# Designing a minibinder against a YpoC-like domain-containing protein

The surface our binder covers is a mostly helical patch on a YpoC-like domain-containing protein from Planococcaceae. It presents phenylalanines and a small alanine among polar and charged side chains, several of them arginines.

The target sequence: MKTLQRSIEKERISPFFEAWAKLDEDIRVLHVNKNSSPAALMNEGIIVYKSLLEQCSSDEEKIEPLNNNERLVFVESNCSTFAAYRQLQELFNEMYKKVASKRAILNRLK

The starting binder, 84 residues long: SNLPTKEQLEAFDATTMRQESMIFNAGTDKKALGEIIWLVIEAQRKYQEAVANFSDADKEKYAIEIEEVKMLLADNIATLERQQ

In silico complex, binder last:
Amino acid sequence: MKTLQRSIEKERISPFFEAWAKLDEDIRVLHVNKNSSPAALMNEGIIVYKSLLEQCSSDEEKIEPLNNNERLVFVESNCSTFAAYRQLQELFNEMYKKVASKRAILNRLK
Amino acid sequence: SNLPTKEQLEAFDATTMRQESMIFNAGTDKKALGEIIWLVIEAQRKYQEAVANFSDADKEKYAIEIEEVKMLLADNIATLERQQ
């Protein structure tokens, strides 16, 4: 069993946010151009987000945004809409902040 | 409004995202959704008035941001209509 502190080290978390950053730009471009549905890229982003959640969890605790389940259901149910894209973007941003805060707290307790 | 166009767009974006949160937190609660409907409609009307007052130069400069807020507002209204 990996400790939560180890699993949220910057080097272990950065690939998820790097993958999202690439998807984020491509999805935004599809919405603005209005020529193609972003649904396939949104589904990729949802997979990355769920993998990030799993990386940031242990048997004893999870790092999740507030109302994660309701927000993720909204995103999955509306994945072709701009509102769902903006919500997924906020979920990633909140995860980034929560993980950074938790890492700082755990380092201080050393 | 005396705010620069960019700051006005950021404020509308933040308000619209907050309203999106109100919608999915209400779920299927029809009383809560009924109270949210007027807020979203008012936000859209205020947005249309603000954009109408933007200069032609600002409309060109912020064309993408203007469209993004418009799409977000339209999606919130569509979600409320589906849940009615």

The binder's first helix lies against target Arg71, Phe74, Arg86, Gln87 and their neighbours. Its third helix runs from target Val32 and Lys34, across Phe82 and Ala83, to Asn78. Each round makes a mutation in the baseline, meaning the best design so far. Every structure and outcome here comes from computational prediction, with nothing measured.

1. Is changing binder threonine 79 to tyrosine an improvement or a regression in predicted binding? A large improvement. Threonine, on the third helix, only grazes target Phe74, whereas tyrosine rests against both Phe74 and Asn78. Binder Asp75 also gains contact with target Thr81. The larger ring probably covers surface that threonine cannot reach, and Tyr79 joins the baseline.

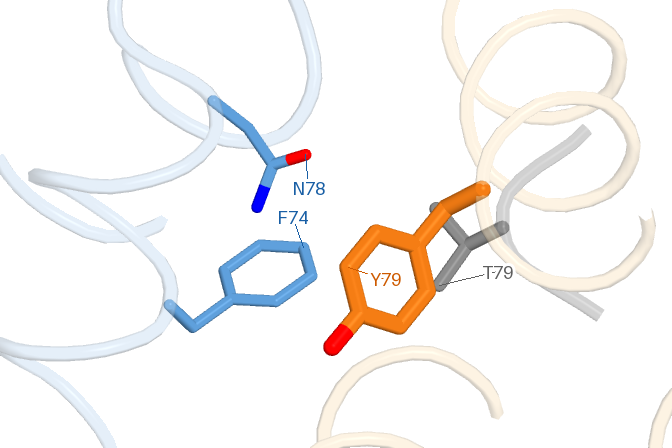
Threonine 79 to tyrosine, with the old side chain in gray, the new one in orange, and target Phe74 and Asn78 in blue. Only one of the repeated predictions is pictured each time, with dashes for its possible hydrogen bonds; only those that persist from model to model count as bonds in the text.

2. If we built the variant taking glutamate 68 to valine, would it beat the baseline? Probably not; it is predicted to fall far short. Glutamate, on the third helix, forms a salt bridge with target Arg28 and leans on Phe82. Valine is shorter and uncharged, which may explain the loss, but the variant has no reliable bound arrangement to inspect. Glu68 stays.

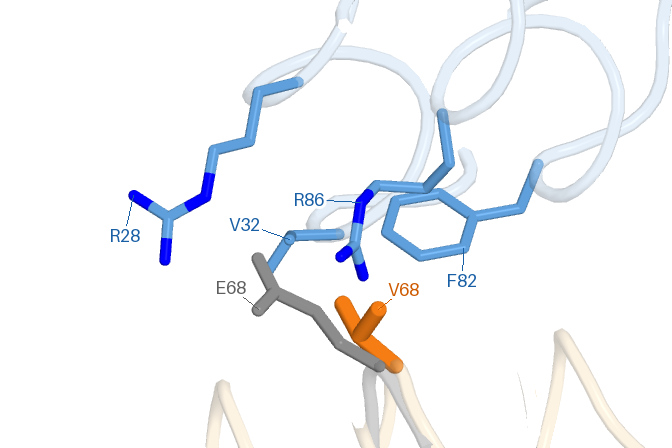
Glutamate 68 to valine, overlaid on the earlier design's pose, with target Arg28, Val32, Phe82 and Arg86.

3. Would changing aspartate 75 to methionine make binding weaker or stronger? Much weaker, by prediction. This third-helix aspartate touches target Thr81 and Ala83 and hydrogen-bonds to the backbone of Phe82 and Ala83. Methionine is poorly suited to replace those bonds, a likely reason the variant cannot be placed with confidence. We keep Asp75.

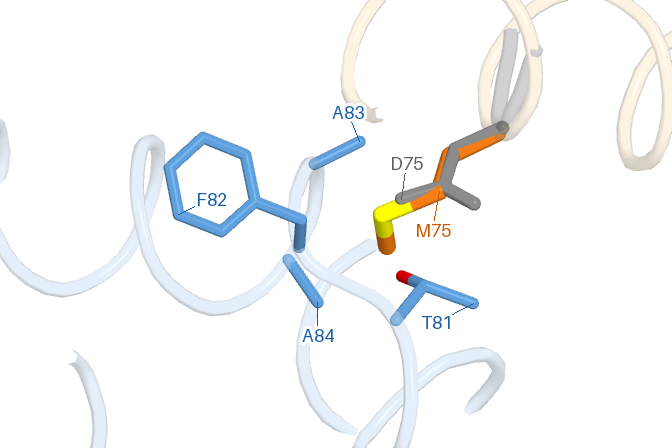
Aspartate 75 to methionine, overlaid on the earlier design's pose, with target Thr81, Phe82, Ala83 and Ala84.

4. Consider glutamate 20 to methionine, on the first helix. Does it raise, lower or preserve predicted binding? It raises it. Glutamate lies against target Phe74 and Ala83 and hydrogen-bonds to Gln87; methionine gives up that bond and packs against all of them. A flexible, uncharged chain plausibly suits this largely nonpolar spot better. Met20 is carried forward.

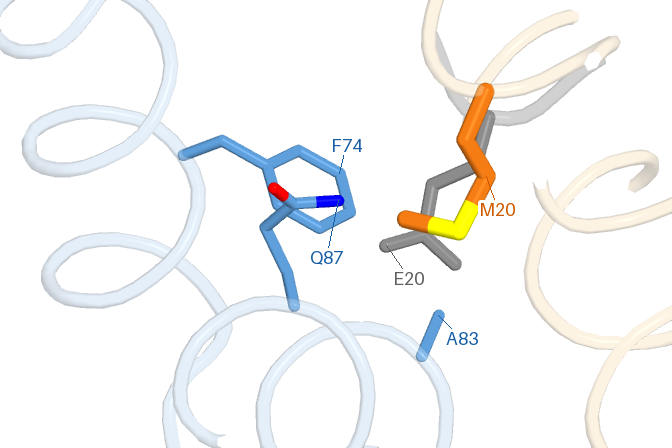
Glutamate 20 to methionine, with target Phe74, Ala83 and Gln87.

5. Changing aspartate 75 to tryptophan leaves binding about equal: true or false? False; predicted binding is far worse. No trustworthy complex emerges. The bulky ring cannot accept hydrogen bonds from the target backbone as aspartate can, and it may also crowd the site. The baseline stands.

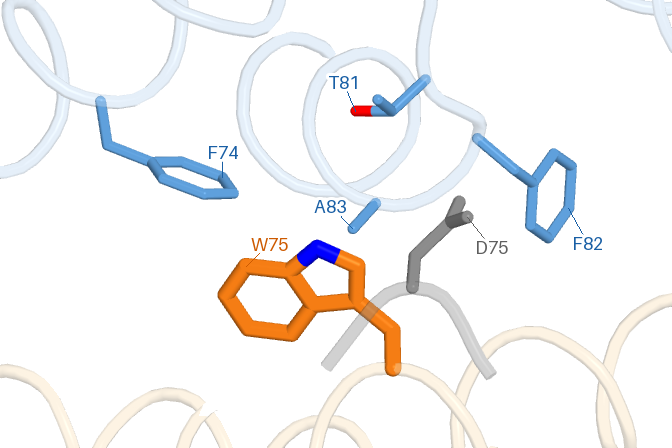
Aspartate 75 to tryptophan, with target Phe74, Thr81, Phe82 and Ala83.

6. Is tyrosine 79 to phenylalanine a step forward or back? Neither; modelled binding is on par. In the current baseline tyrosine rests on target Phe74, and phenylalanine does the same. This suggests that the ring matters more than its hydroxyl. Tyr79 remains.

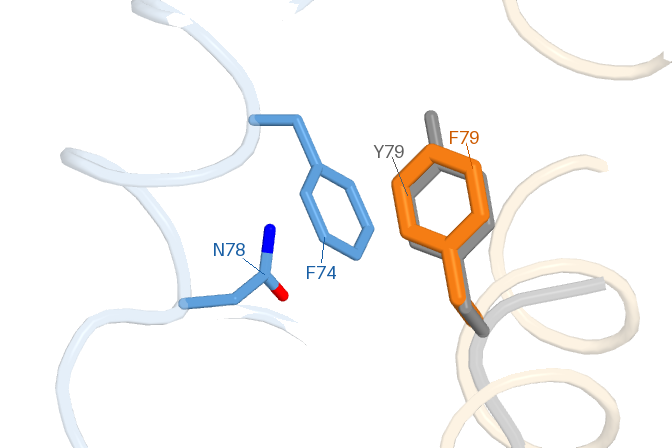
Tyrosine 79 to phenylalanine, with target Phe74 and Asn78.

7. Suppose we built glutamate 68 to valine with Met20 now in place. Would it outdo the baseline? Probably not; the prediction is far worse. This time we can see valine still touching target Phe82, but the salt bridge to Arg28 is gone, and binder Met20 loses contact with target Phe74. Nonpolar contact alone seems insufficient here, so glutamate stays.

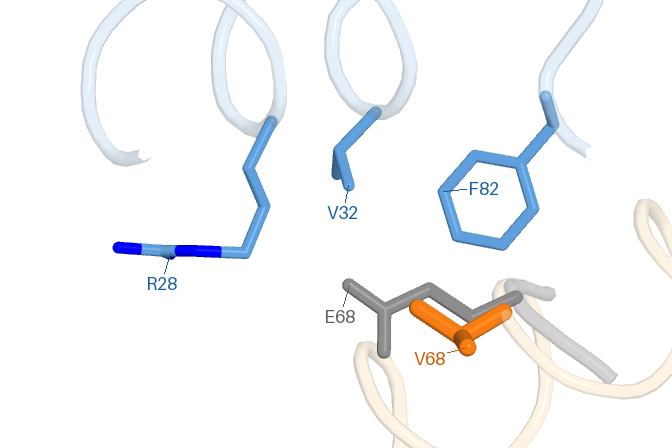
Glutamate 68 to valine, with target Arg28, Val32 and Phe82.

8. Would methionine 71 to glutamate, on the third helix, weaken or strengthen binding? Probably neither; the predictions are roughly equal. Methionine touches target His31 and Phe82, while glutamate keeps Phe82 and pairs with Lys34. Binder Phe24 gains target Asn67 and Glu70, but binder Glu68 loses its bridge to target Arg28. These changes may cancel, and that bridge alone may not explain the cost of valine at 68. We keep Met71.

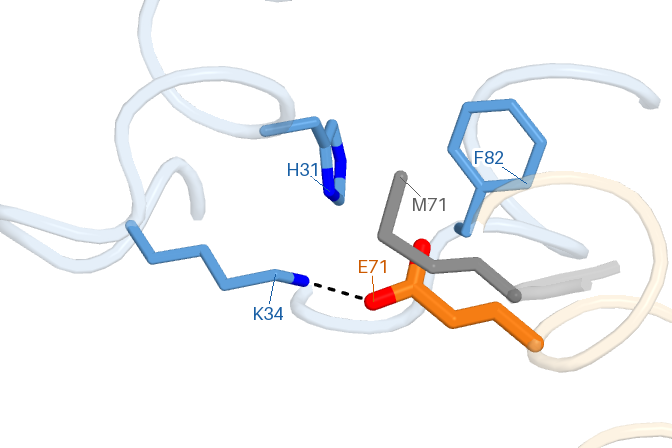
Methionine 71 to glutamate, with target His31, Lys34 and Phe82.

9. Take glutamate 67 to leucine, a helical turn away. Does computed binding rise, fall or hold? It holds. A salt bridge with target Lys34 gives way to nonpolar contact with Val32, apparently an even trade. The baseline keeps Glu67.

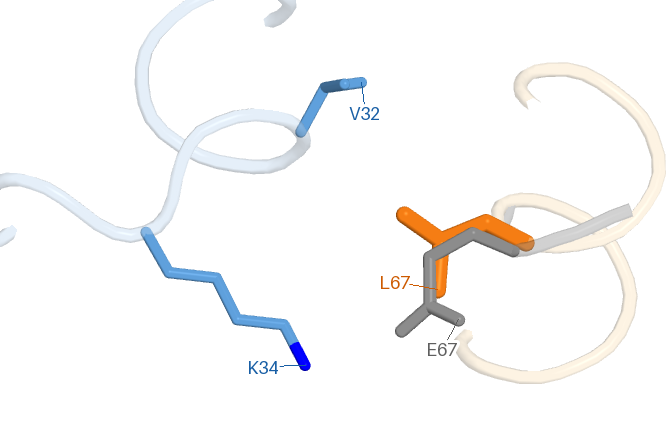
Glutamate 67 to leucine, with target Val32 and Lys34.

10. True or false: the variant taking aspartate 75 to arginine binds about as well as the baseline? False; it is predicted to bind far worse, and its position on the target is uncertain. Like methionine and tryptophan, arginine lacks the short carboxylate that bonds to the backbone of target Phe82 and Ala83, which is probably their shared problem. Asp75 stays.

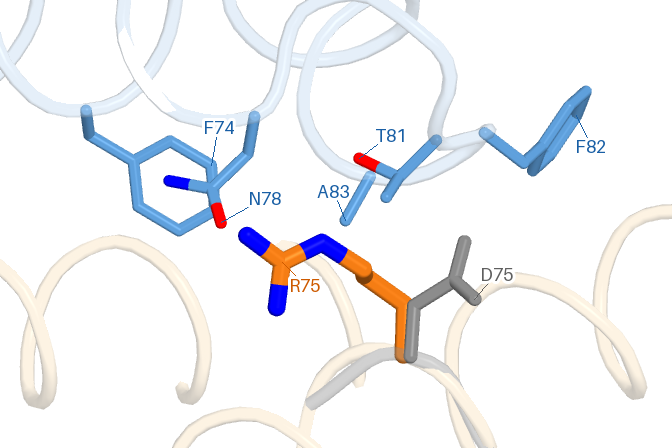
Aspartate 75 to arginine, overlaid on the earlier design's pose, with target Phe74, Asn78, Thr81, Phe82 and Ala83.

11. Does lysine 61 to glutamate improve predicted binding or set it back? Neither. This third-helix position makes no lasting contact with the target in either form, so the reversed charge presumably has little to act on. The baseline is unchanged.

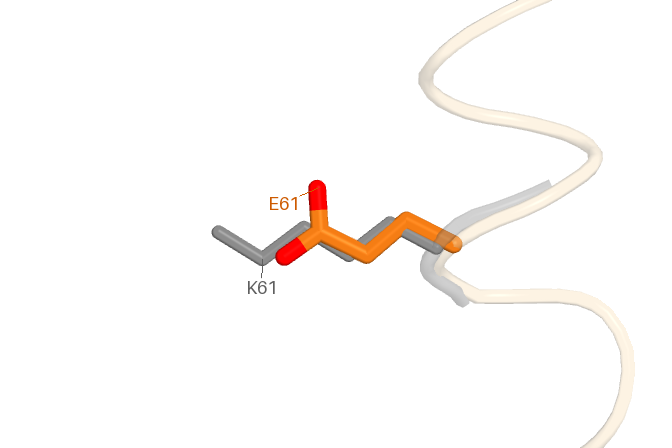
Lysine 61 to glutamate, with no target residue near enough to draw.

12. If we made asparagine 76 to valine, would it beat the baseline? Most likely yes; predicted binding is better. Both residues only brush target Ala83, so direct contact does not explain the gain. Binder Phe24 picks up target Asn67 and Glu70, though it also does so in round 8 without a net benefit. Val76 enters the baseline.

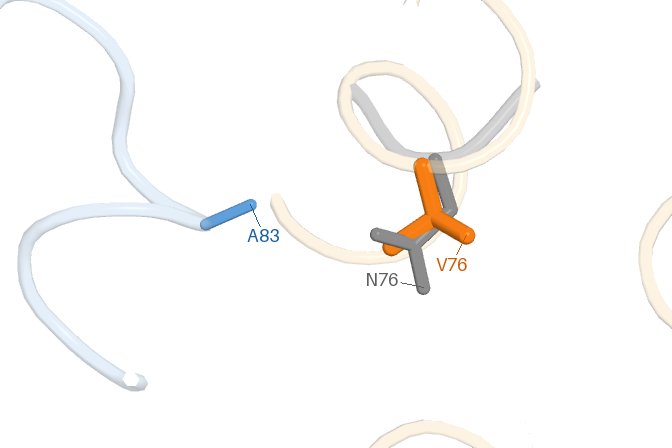
Asparagine 76 to valine, with target Ala83.

13. Should we expect weaker or stronger binding from isoleucine 37 to leucine? Neither; the predictions are about level. The position is on the second helix, and neither of these similar side chains engages the target consistently. Ile37 remains.

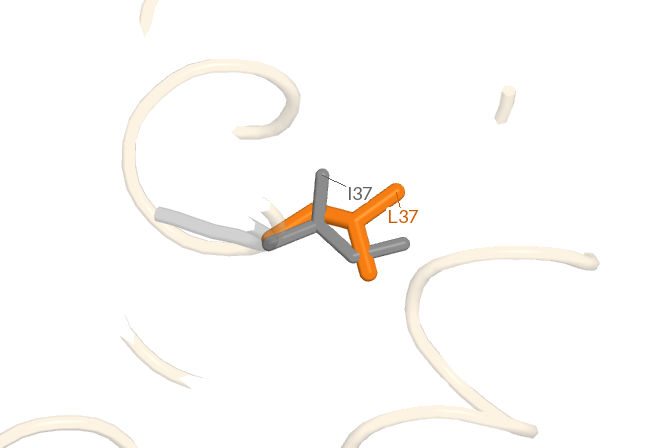
Isoleucine 37 to leucine, with no target residue near enough to draw.

14. Consider leucine 72 to tyrosine, on the third helix. Is modelled binding raised, lowered or preserved? Preserved. Both side chains sit against target Phe82, Ala83 and Arg86. The larger ring finds no new partner, which may be why it adds nothing. We keep Leu72.

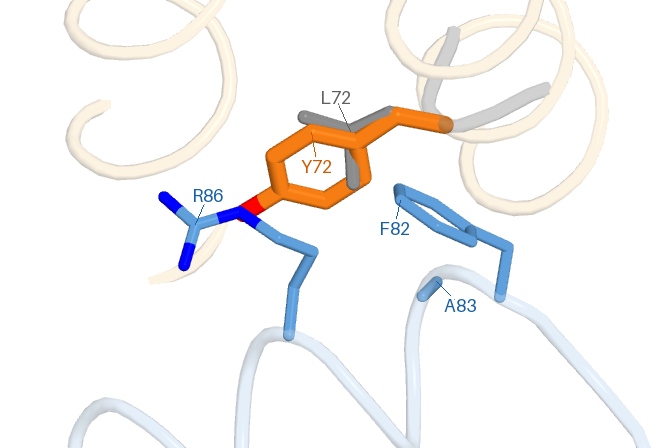
Leucine 72 to tyrosine, with target Phe82, Ala83 and Arg86.

15. Changing glutamate 67 to aspartate makes little difference to binding: true or false? True, as predicted. The shorter acid keeps the salt bridge with target Lys34 but loses glutamate's packing against it, which therefore seems dispensable. Glu67 stays.

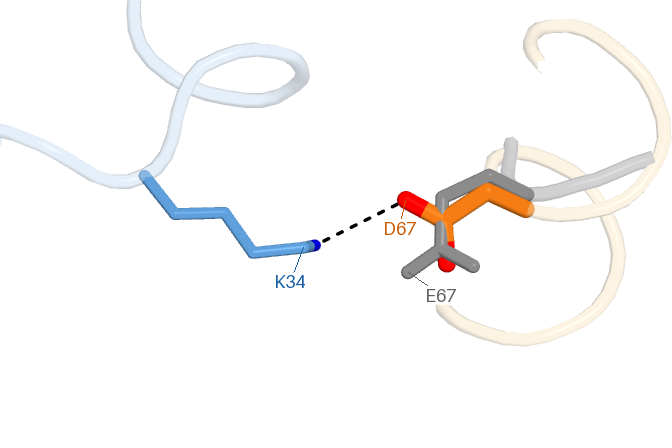
Glutamate 67 to aspartate, with target Lys34.

16. With Val76 in place, is methionine 71 to glutamate a gain or a loss? Neither; predicted binding is again on par. Contact with target His31 is exchanged for a salt bridge to Lys34, while Phe82 stays covered. Binder Met17 also reaches target Gln87, and binder Glu65 pairs with target Arg28, without evident benefit. Met71 remains.

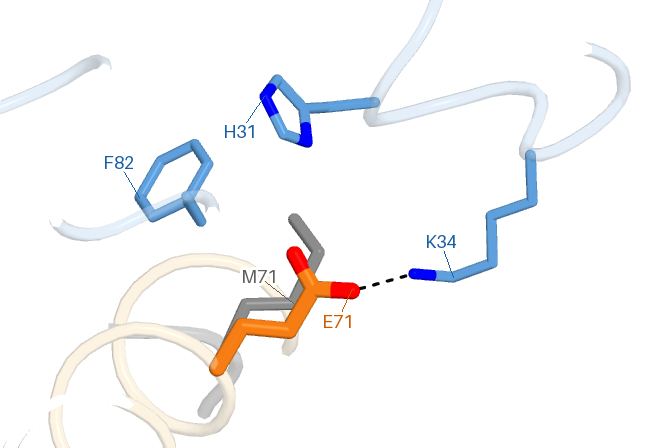
Methionine 71 to glutamate, with target His31, Lys34 and Phe82.

17. Would a binder built with asparagine 25 to serine surpass the baseline? Probably not; they are predicted to be even. From the first helix, either residue hydrogen-bonds to target Asn67, so the smaller polar group appears to do the same job. We keep Asn25.

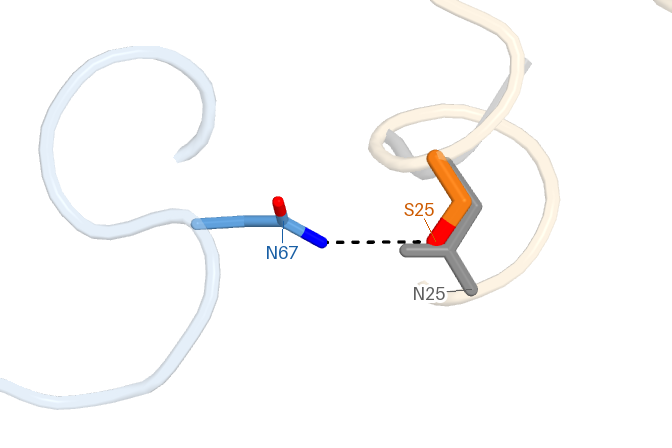
Asparagine 25 to serine, with target Asn67.

18. Would leucine 72 to glutamate loosen or tighten binding? Probably neither; the computed outcomes are similar. Glutamate keeps contact with target Phe82 but gives up Ala83 and Arg86. A new salt bridge between binder Glu65 and target Arg28 may compensate. Leu72 stays.

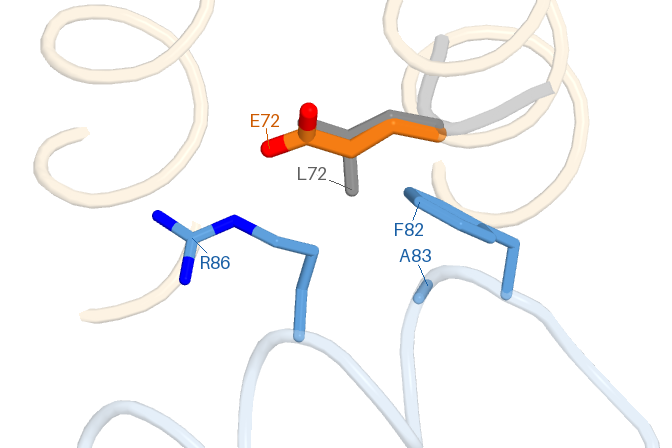
Leucine 72 to glutamate, with target Phe82, Ala83 and Arg86.

19. Now take leucine 72 to histidine. Does predicted binding go up, go down or hold steady? It holds steady. Histidine retains leucine's contacts with target Phe82, Ala83 and Arg86. Binder Met17 gains target Gln87, and target Arg28 gains a salt bridge from binder Glu65 and packing from binder Glu68. Extra contacts need not mean a better design, and the baseline stands.

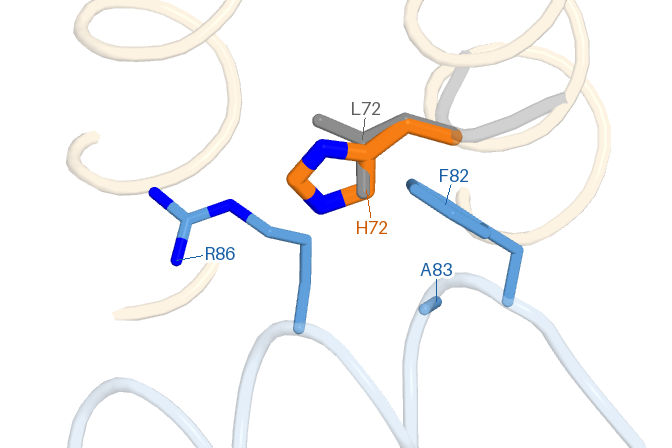
Leucine 72 to histidine, with target Phe82, Ala83 and Arg86.

The best design overall combines threonine 79 to tyrosine, glutamate 20 to methionine and asparagine 76 to valine. It is predicted to bind far better than the start, with a confidently modelled interface.

Its sequence: SNLPTKEQLEAFDATTMRQMSMIFNAGTDKKALGEIIWLVIEAQRKYQEAVANFSDADKEKYAIEIEEVKMLLADVIAYLERQQ

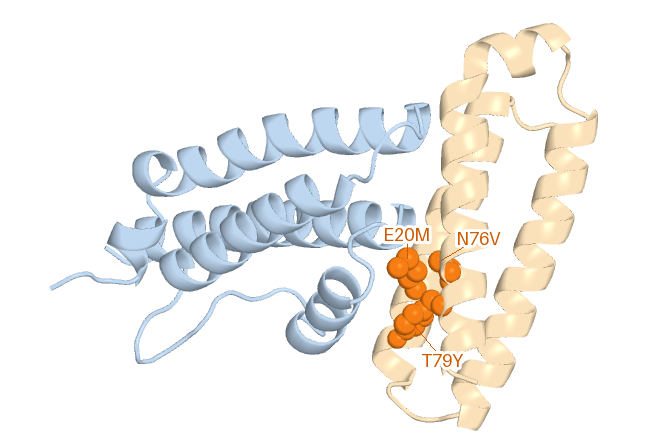
The whole final complex, with the target in pale blue, the binder in pale orange and the side chains that differ from the start as orange spheres.

So what does this target want from a binder? The predictions favor acidic anchors on the third helix: Asp75 against the backbone of target Phe82 and Ala83, and Glu68 beside target Arg28 and Phe82. Around target Phe74, where binder Phe24 already sits, they favor nonpolar cover from an aromatic ring at binder position 79 and methionine at 20. They also prefer valine to asparagine at 76, for reasons the contacts leave open.

Binder positions 67, 71 and 72 touch the target but tolerate every replacement tried, and position 25 accepts another small hydrogen-bonding residue. Binder Asp13 and Met17 engage target Arg86, though they, like binder Phe24, remain untested. What the predictions advise avoiding is valine in place of the binder's Glu68, or a large nonpolar or positive side chain in place of its Asp75.